# Side-chain chemistry at a nanobody interface with a DjlA N-terminal domain

A site that mixes nonpolar helical surface with an acidic loop poses a chemical problem: a binder must cover the first while replacing the water that solvates the second. The target here is a co-chaperone DjlA N-terminal domain-containing protein from Bacteroidales, and the binder is a nanobody. All structures and binding changes are computed from modelled interfaces, and none is measured.

Target sequence: MAERSKIDMALSMQFTDTQKGAIVSLIIEMANVDNEVSLHELRESNLINAELAITDEIFTMGRALDVGFAVEIMRHMSDKQKLYVAQLLTRMIDADSKVDDNEISFLNWVCRQTGADILLEREP

Starting nanobody: DVQLQASGGGSVQAGGSLRLSCVASQNVARFLVLGWYRQVPGSQRERVALIVLGRLKYAGSVEGRFTISRDNAKNSIYLQMNNLKPEDSAVYYCRAVRGDDYWGQGTQVTVSS

Folding the sequences together gives this model.
């Protein structure tokens, strides 16, 4: 049930190249927030890149894109797109953080800036 | 303006179990992050178990031994702690995050050899 719902959402989800670049920017920022990139983060980043069919060109654009612009691009996504991106960021989180809760702070900031946090009020 | 009240701490022998509870003044389904943290005096507060957008995350030191859960009807989150070890001794704090960051008052867990 949950796995089929995830696949259905991914199959119906459309992102422009610019939106994919924004996602790459957010994923890279999340991975670097603690100044260490864990094996978990590397694995999840590779999976996400494959799921979104991230080309080398899109990755290069996203890596160079300021995170503030990436958040602005995400802010204009549909509600379904916003929730999908928030879940991608959640996959990056590892409970074995070795420093402060920078990953949680970043996720909270992104969700607040984009309005994704408001979507949680619509029921789980 | 969310209030969190933690309870369920106590003293137990190594190998024992405890269940921590945290009651929120609002529906726990509304939070981006729910979790349990712990702190030993003189150390930084550390993550133990989280629920982030419905996904469960555990520190490696507790995985397989601790289980976080929530009960939306009771506005509560729980931490079931099994096979406790002396190094699990700490003050445990519940946390809820949605824009603002809310913490419970803490509940002491003491595990004796």
């Amino acid at each position: 049930m949950a796995e089929r719902s995830k696949i259905d959402m991914a199959l119906s989800m459309q992102f422009t190249d610019t939106q994919k670049g924004a996602i790459v920017s957010l994923i890279i920022e999340m991975a670097n927030v603690d100044n260490e990139v864990s094996l978990h983060e590397l694995r999840e980043s590779n999976l996400i890149n494959a799921e979104l069919a991230i080309t080398d060109e899109i990755f290069t654009m996203g890596r160079a894109l300021d995170v503030g612009f990436a958040v602005e691009i995400m802010r204009h996504m549909s509600d379904k797109q916003k929730l999908y991106v928030a879940q991608l960021l959640t996959r990056m989180i590892d409970a074995d953080s070795k420093v402060d809760d920078n990953e949680i702070s970043f996720l909270n900031w992104v969700c607040r800036q984009t309005g994704a946090d408001i979507l949680l009020e619509r029921e789980p | 303006d969310v209030q969190l009240q933690a309870s369920g701490g106590g003293s137990v022998q190594a190998g024992g179990s405890l269940r921590l509870s945290c009651v929120a003044s609002q529906n726990v389904a509304r939070f981006l992050v729910l979790g349990w943290y712990r702190q030993v005096p003189g150390s930084q507060r550390e993550r133990v178990a989280l629920i982030v957008l419905g996904r469960l995350k555990y520190a490696g030191s507790v995985e397989g031994r601790f289980t976080i859960s929530r009960d939306n009807a009771k506005n509560s989150i729980y931490l079931q702690m099994n096979n406790l070890k002396p190094e699990d001794s700490a003050v445990y704090y519940c946390r809820a995050v949605r824009g603002d960051d809310y913490w419970g008052q803490g509940t002491q867990v003491t595990v004796s050899s």

Numbering runs sequentially along each chain and follows no antibody scheme. Edited positions always belong to the binder. Each candidate is built on, and compared with, the best design so far, called the baseline.

## 1. Positions 32 and 98

The first candidate changes L to Y at position 32 (CDR1) and R to W at position 98 (CDR3). L32 rests on target L107, N108, C111 and L120, while R98 lies against target D117 and forms a salt bridge with E121. Predicted affinity is far lower. No reliable pose emerges, so crowding by the rings and loss of the charge pair remain conjectures.

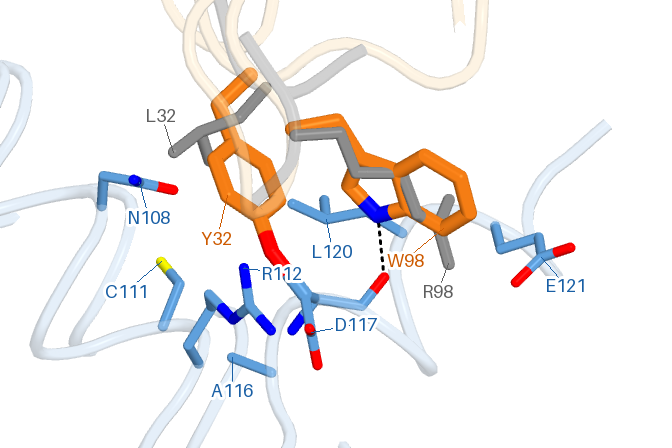
L to Y at 32 and R to W at 98 near target N108, C111, L120 and E121, with old side chains gray, new ones orange and target residues blue. These views use one predicted model apiece and draw its polar contacts as dashes; the description keeps to bonds found in a majority of the models.

## 2. Positions 52 and 99

The edits are V to L at position 52 (CDR2) and G to S at position 99 (CDR3). V52 contacts target T90, and the G99 backbone hydrogen-bonds to target N108. The pair is predicted to be deleterious. L52 also reaches target I93, and S99 adds a hydrogen bond to target D117, but binder K57 loses its hold on T90 and its packing against I93. The longer leucine may displace it.

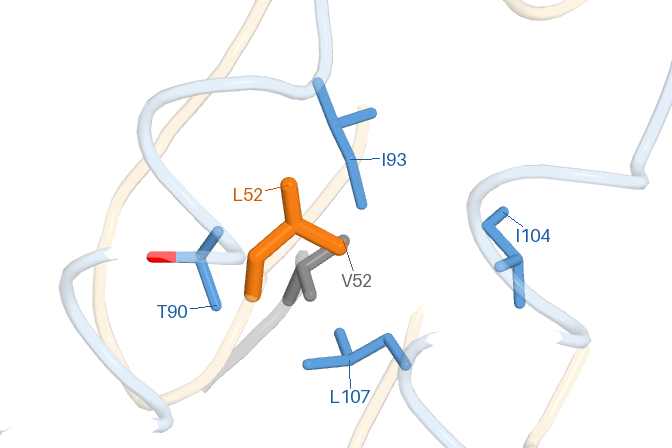
V to L at 52, beside target T90 and I93.

## 3. Positions 56 and 97

This candidate changes L to I at position 56 (CDR2), which has no persistent target contact, and V to I at position 97 (CDR3), which meets target N108. Predicted affinity is higher, and both edits enter the baseline. Their contacts are unchanged, while binder R30 loses its salt bridge to target E121 and binder V33 leaves target I104. Isoleucine's extra carbon may fit better against N108, but the contacts do not explain the gain.

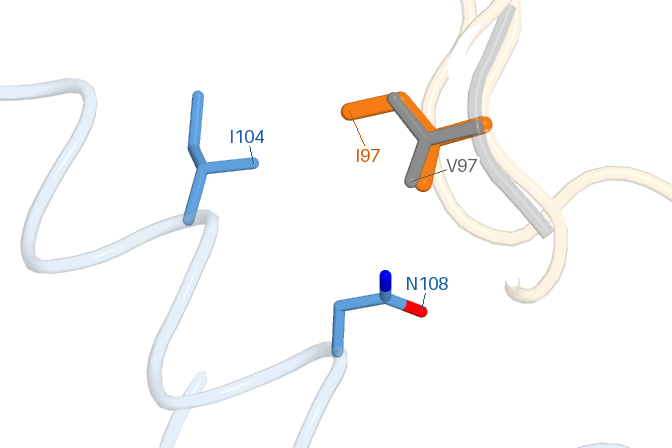
V to I at 97, with target I104 and N108.

## 4. Positions 30 and 99

Next come R to S at position 30 (CDR1), where arginine now only grazes target L120 and E121, and G to Y at position 99, whose backbone bonds to target N108. The combination is predicted to be damaging. S30 remains marginal, and Y99 leans on target R112 without the backbone bond, which the new packing probably fails to repay.

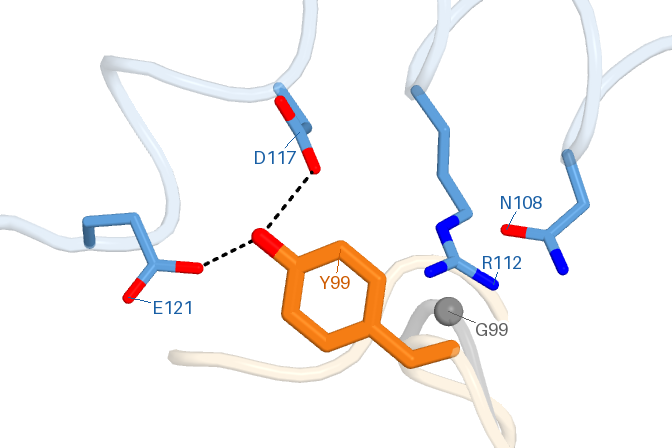
G to Y at 99, near target N108 and R112.

## 5. Positions 32 and 53

Here the edits are L to I at position 32 and L to Q at position 53 (CDR2). L32 covers target L107, N108 and L120. L53 sits against target A86, Q87 and L120, with a backbone hydrogen bond to Q87. The result is a far lower predicted affinity. I32 trades N108 for target C111 and D117, while Q53 adds hydrogen bonds to target T90 and the A86 backbone. These may not compensate for desolvating an amide and losing leucine's fit.

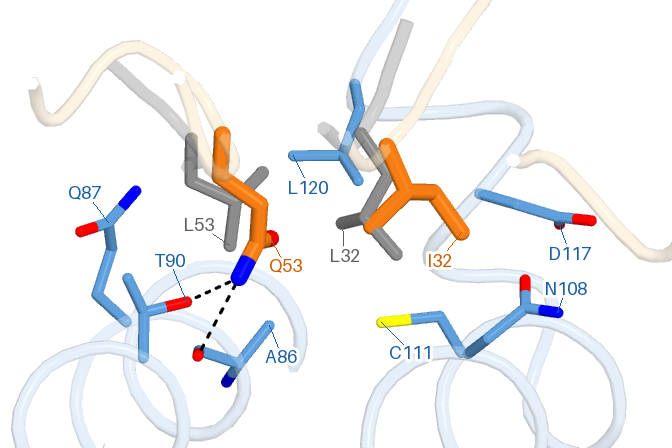
L to Q at 53 and L to I at 32, with target A86, Q87, T90 and L120.

## 6. Positions 95 and 98

Two CDR3 edits are combined: R to E at position 95 and R to V at position 98. R95 forms a salt bridge with target D101, whereas R98 now only brushes target N108 and E121. They are predicted to be severely deleterious. The complex cannot be placed with confidence, although repulsion between E95 and target D101 is a plausible cause.

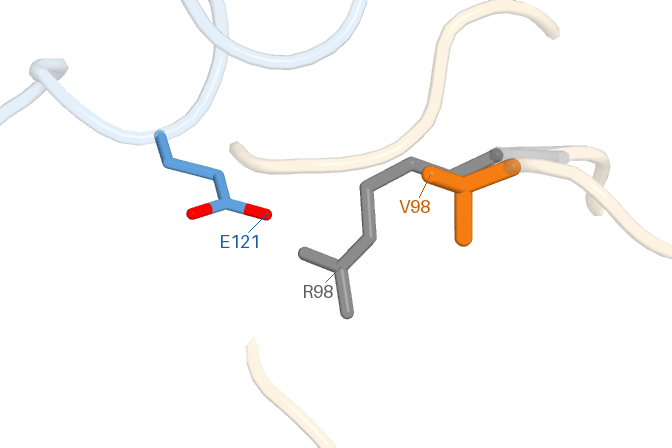
R to V at 98, near target E121.

## 7. Positions 32 and 52

The candidate carries L to I at position 32, which contacts target L107, N108 and L120, and V to Q at position 52, which contacts target T90. Predicted affinity is much lower. The pose is too uncertain to interpret, but altered branching or added polarity could each disturb close packing.

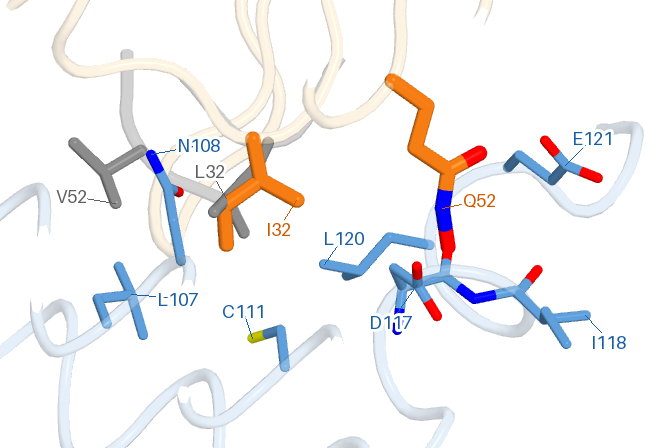
L to I at 32 and V to Q at 52, with target L107, N108 and L120.

## 8. Positions 97 and 99

The edits I to Y at position 97 and G to Q at position 99 replace two partners of target N108, one by packing and one by a backbone bond. Together they are predicted to be damaging. Y97 hydrogen-bonds to N108 and reaches target I104, while Q99 turns to target R112. Binder R98 gains a backbone bond to N108, but binder Y37 loses its hydrogen bond to target D101, suggesting that the added bulk shifts the interface.

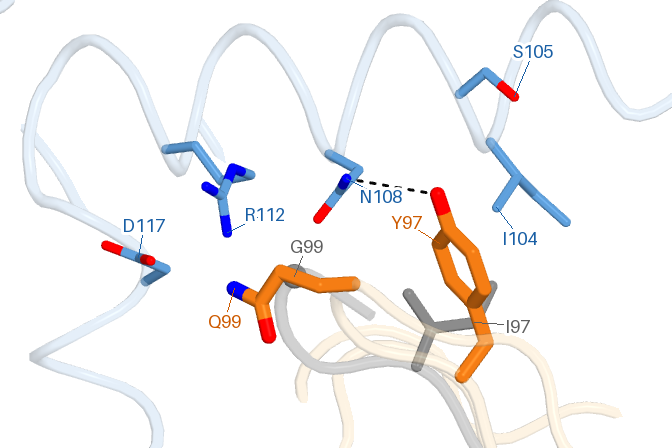
I to Y at 97 and G to Q at 99, with target I104, N108 and R112.

## 9. Positions 30 and 55

This candidate changes R to A at position 30 and R to N at position 55 (CDR2). R30 skims target L120 and E121, while R55 lies against target T90 and the like-charged R91. The pair is predicted to be beneficial and joins the baseline. A30 settles against E121, and N55 keeps T90 while hydrogen-bonding to target Q87. Replacing charge repulsion with a neutral bond is a likely reason, though neither edit is tested alone.

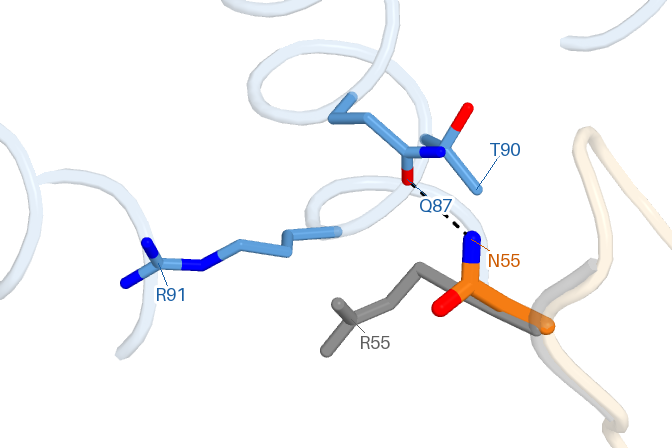
R to N at 55, with target Q87, T90 and R91.

## 10. Positions 31 and 97

The edits are F to Y at position 31 (CDR1), in slight contact with target L120, and I to T at position 97, against target N108. Predicted affinity is sharply lower. Y31 has no lasting contact and T97 hardly reaches N108, so lost nonpolar coverage may be responsible.

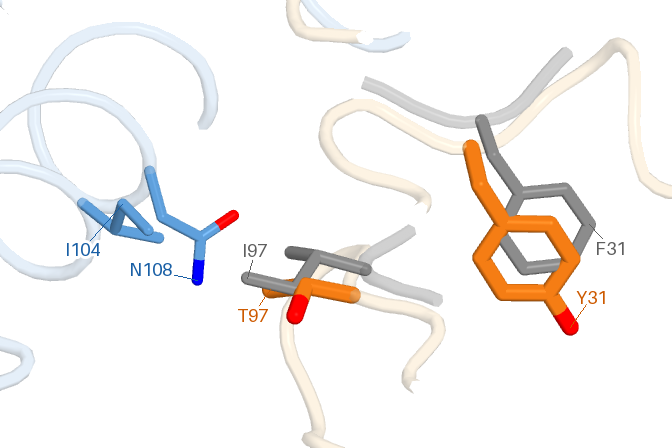
I to T at 97 and F to Y at 31, with target I104 and N108.

## 11. Positions 53 and 57

Within CDR2, the edits are L to T at position 53 and K to E at position 57. L53 spans target A86, Q87 and L120, while K57 rests on target T90 and I93 and hydrogen-bonds to their backbones. This is predicted to be highly damaging. T53 exchanges leucine's contacts for a hydrogen bond to T90, and E57 makes only glancing contact. Unlike lysine, a carboxylate cannot donate hydrogen bonds to backbone carbonyls, which probably contributes.

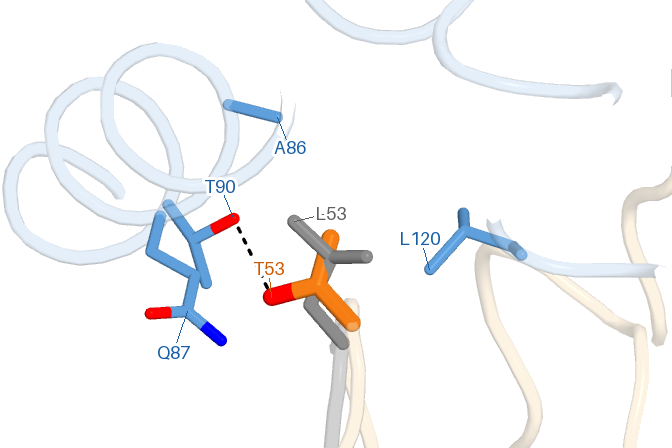
L to T at 53, with target A86, Q87, T90 and L120.

## 12. Positions 30 and 55

The next edits are A to I at position 30, against target E121, and N to L at position 55, which bonds to target Q87 and touches T90. A far lower affinity is predicted. I30 merely grazes target L120, and L55 retains only T90. Binder L53 also loses its backbone bond to Q87 and binder L32 leaves L120, suggesting that both loops sit less snugly.

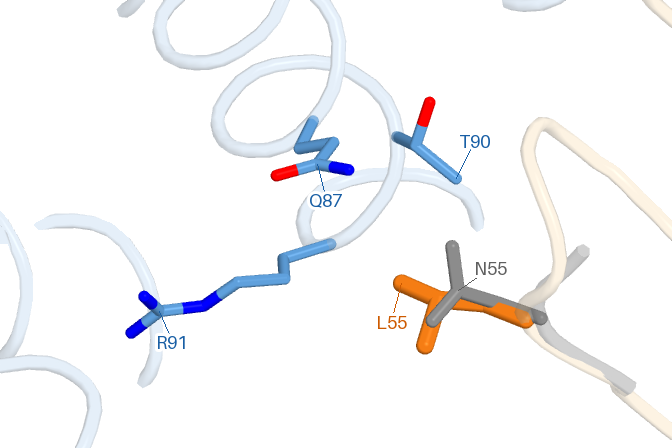
N to L at 55, with target Q87, T90 and R91.

## 13. Positions 32 and 59

This candidate combines L to F at position 32, against target L107, N108 and L120, with A to L at position 59 (CDR2), lightly touching target A95 and D96. The enlargements are predicted to be strongly deleterious. Both residues keep the same partners, so the contacts leave the loss unexplained.

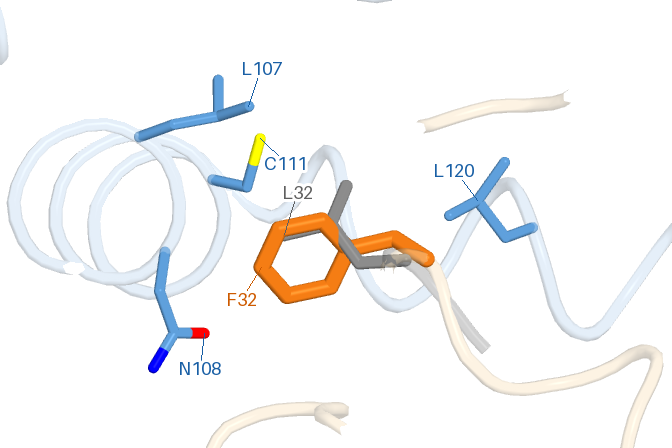
L to F at 32, with target L107, N108 and L120.

## 14. Positions 55 and 97

The edits are N to I at position 55, which engages target Q87 and T90, and I to V at position 97, restoring the original partner of target N108. Predicted affinity is lower. V97 keeps N108 and I55 keeps T90, but the Q87 bonds from binder positions 55 and 53 both vanish. The same happens with L55, suggesting that these nonpolar replacements unsettle the loop.

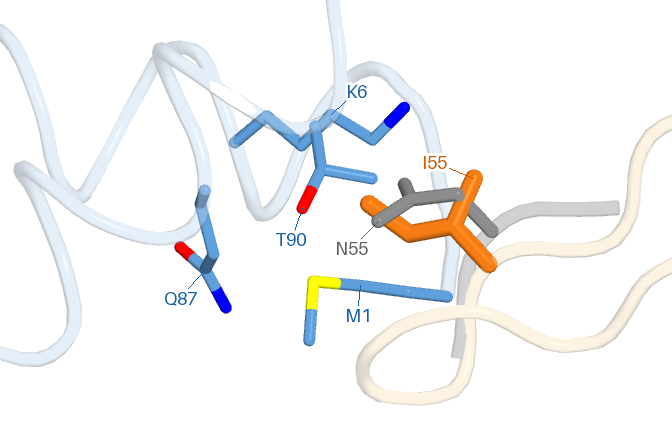
N to I at 55, beside target Q87 and T90.

## 15. Positions 95 and 97

Here R to Q at position 95, the salt-bridge partner of target D101, accompanies I to V at position 97, against target N108. Predicted affinity is much lower. V97 adds target I104, but Q95 scarcely touches target D101, and the binder's own D101 now lies near that carboxylate. Since candidate 14 also carries V97 and loses less, the missing positive charge is the likelier cause.

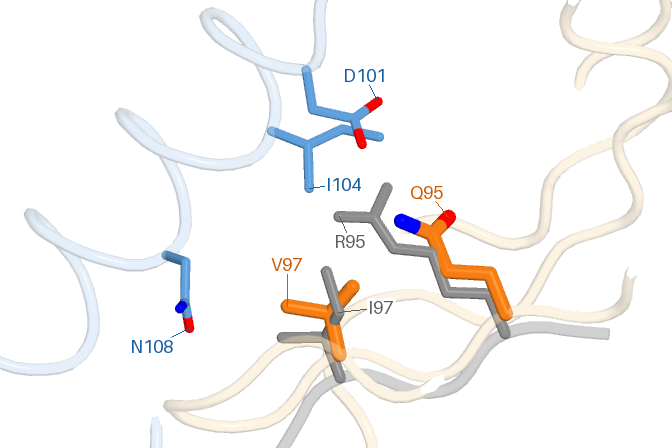
R to Q at 95 and I to V at 97, with target D101, I104 and N108.

## 16. Positions 97 and 99

The candidate makes I to L at position 97 and G to D at position 99, both in contact with target N108. These edits are predicted to be damaging. L97 stays on N108, whereas D99 gives up the backbone bond and pairs with target R112. Repulsion from nearby target D117 may offset that salt bridge.

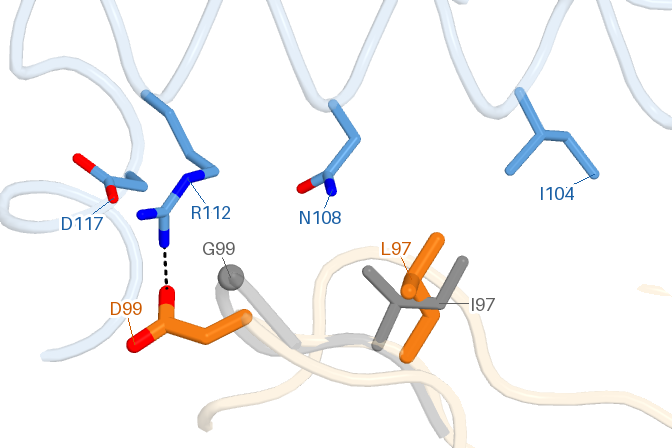
G to D at 99 and I to L at 97, with target N108, R112 and D117.

## 17. Positions 32 and 53

The edits are L to F at position 32, on target L107, N108 and L120, and L to V at position 53, on target A86, Q87 and L120. The outcome is a greatly reduced predicted affinity. F32 keeps its partners, but V53 leaves A86 and Q87 for target T90, and binder K57 loses its bond to the target I93 backbone. Valine may be too short for this site.

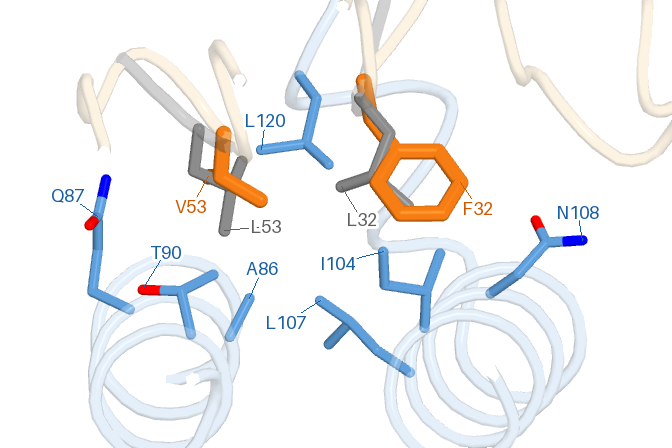
L to V at 53 and L to F at 32, with target A86, Q87, L107 and L120.

## 18. Positions 53 and 95

This candidate changes L to R at position 53, against target A86, Q87 and L120, and R to Y at position 95, paired with target D101. It is predicted to be severely damaging. No dependable pose is found, but placing a charge on a largely nonpolar patch and removing a salt bridge could both be costly.

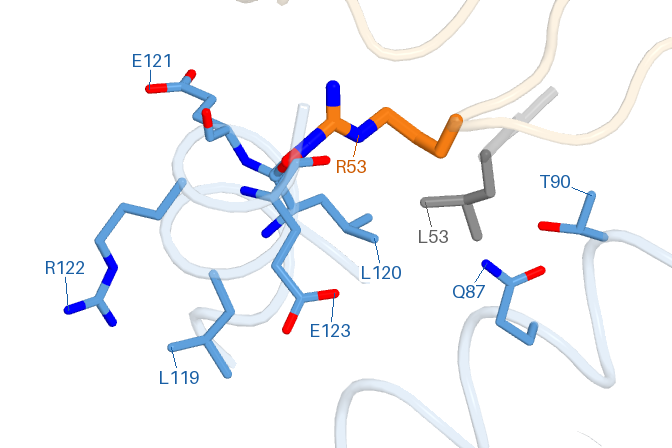
L to R at 53, near target Q87, T90 and L120.

## The resulting design

The best design is candidate 9, which carries R to A at position 30, R to N at position 55, L to I at position 56 and V to I at position 97. Its predicted affinity is far higher than that of the starting nanobody, with moderate confidence in the modelled interface.

Final sequence: DVQLQASGGGSVQAGGSLRLSCVASQNVAAFLVLGWYRQVPGSQRERVALIVLGNIKYAGSVEGRFTISRDNAKNSIYLQMNNLKPEDSAVYYCRAIRGDDYWGQGTQVTVSS

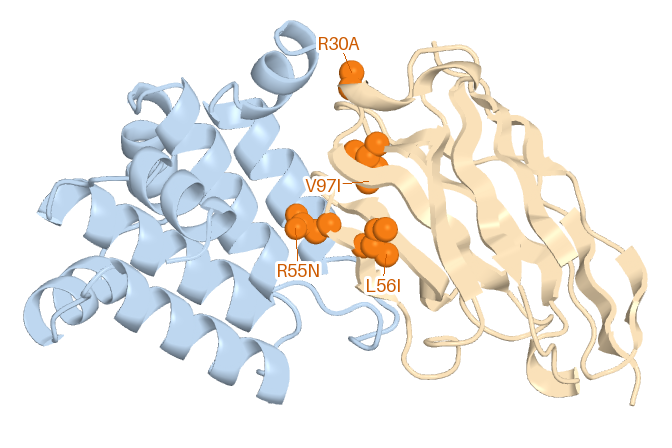
The final complex, with the target pale blue, the binder pale orange and side chains that differ from the start as orange spheres.

## What the target asks of a binder

Because every candidate pairs two edits, preferences at single positions are inferences. On the target helices, the predictions favor closely fitted aliphatic side chains from the binder: leucine at 32 and 53, which both contact target L120, valine at 52 against target T90, and isoleucine at 97 against target N108. They also favor glycine at 99, a small residue at 30, and asparagine at 55, where it bonds to target Q87.

Around the acidic loop, the favored partners are cations and hydrogen-bond donors. Binder R95, R47 and Y37 converge on target D101, with R47 also pairing with target E103. Binder K57 holds the backbone of target T90 and I93, and the binder's G60 backbone bonds to target D96. Of these, positions 37, 47 and 60 are never varied.

The predictions argue against aromatic rings at 32, polar or shorter residues at 53, nonpolar replacements at 55, any tested side chain at 99, and loss of the positive charge at 57 or 95. Like charges are best kept away from target R91 and D101, and a new hydrogen bond is not expected to help when it displaces existing contacts.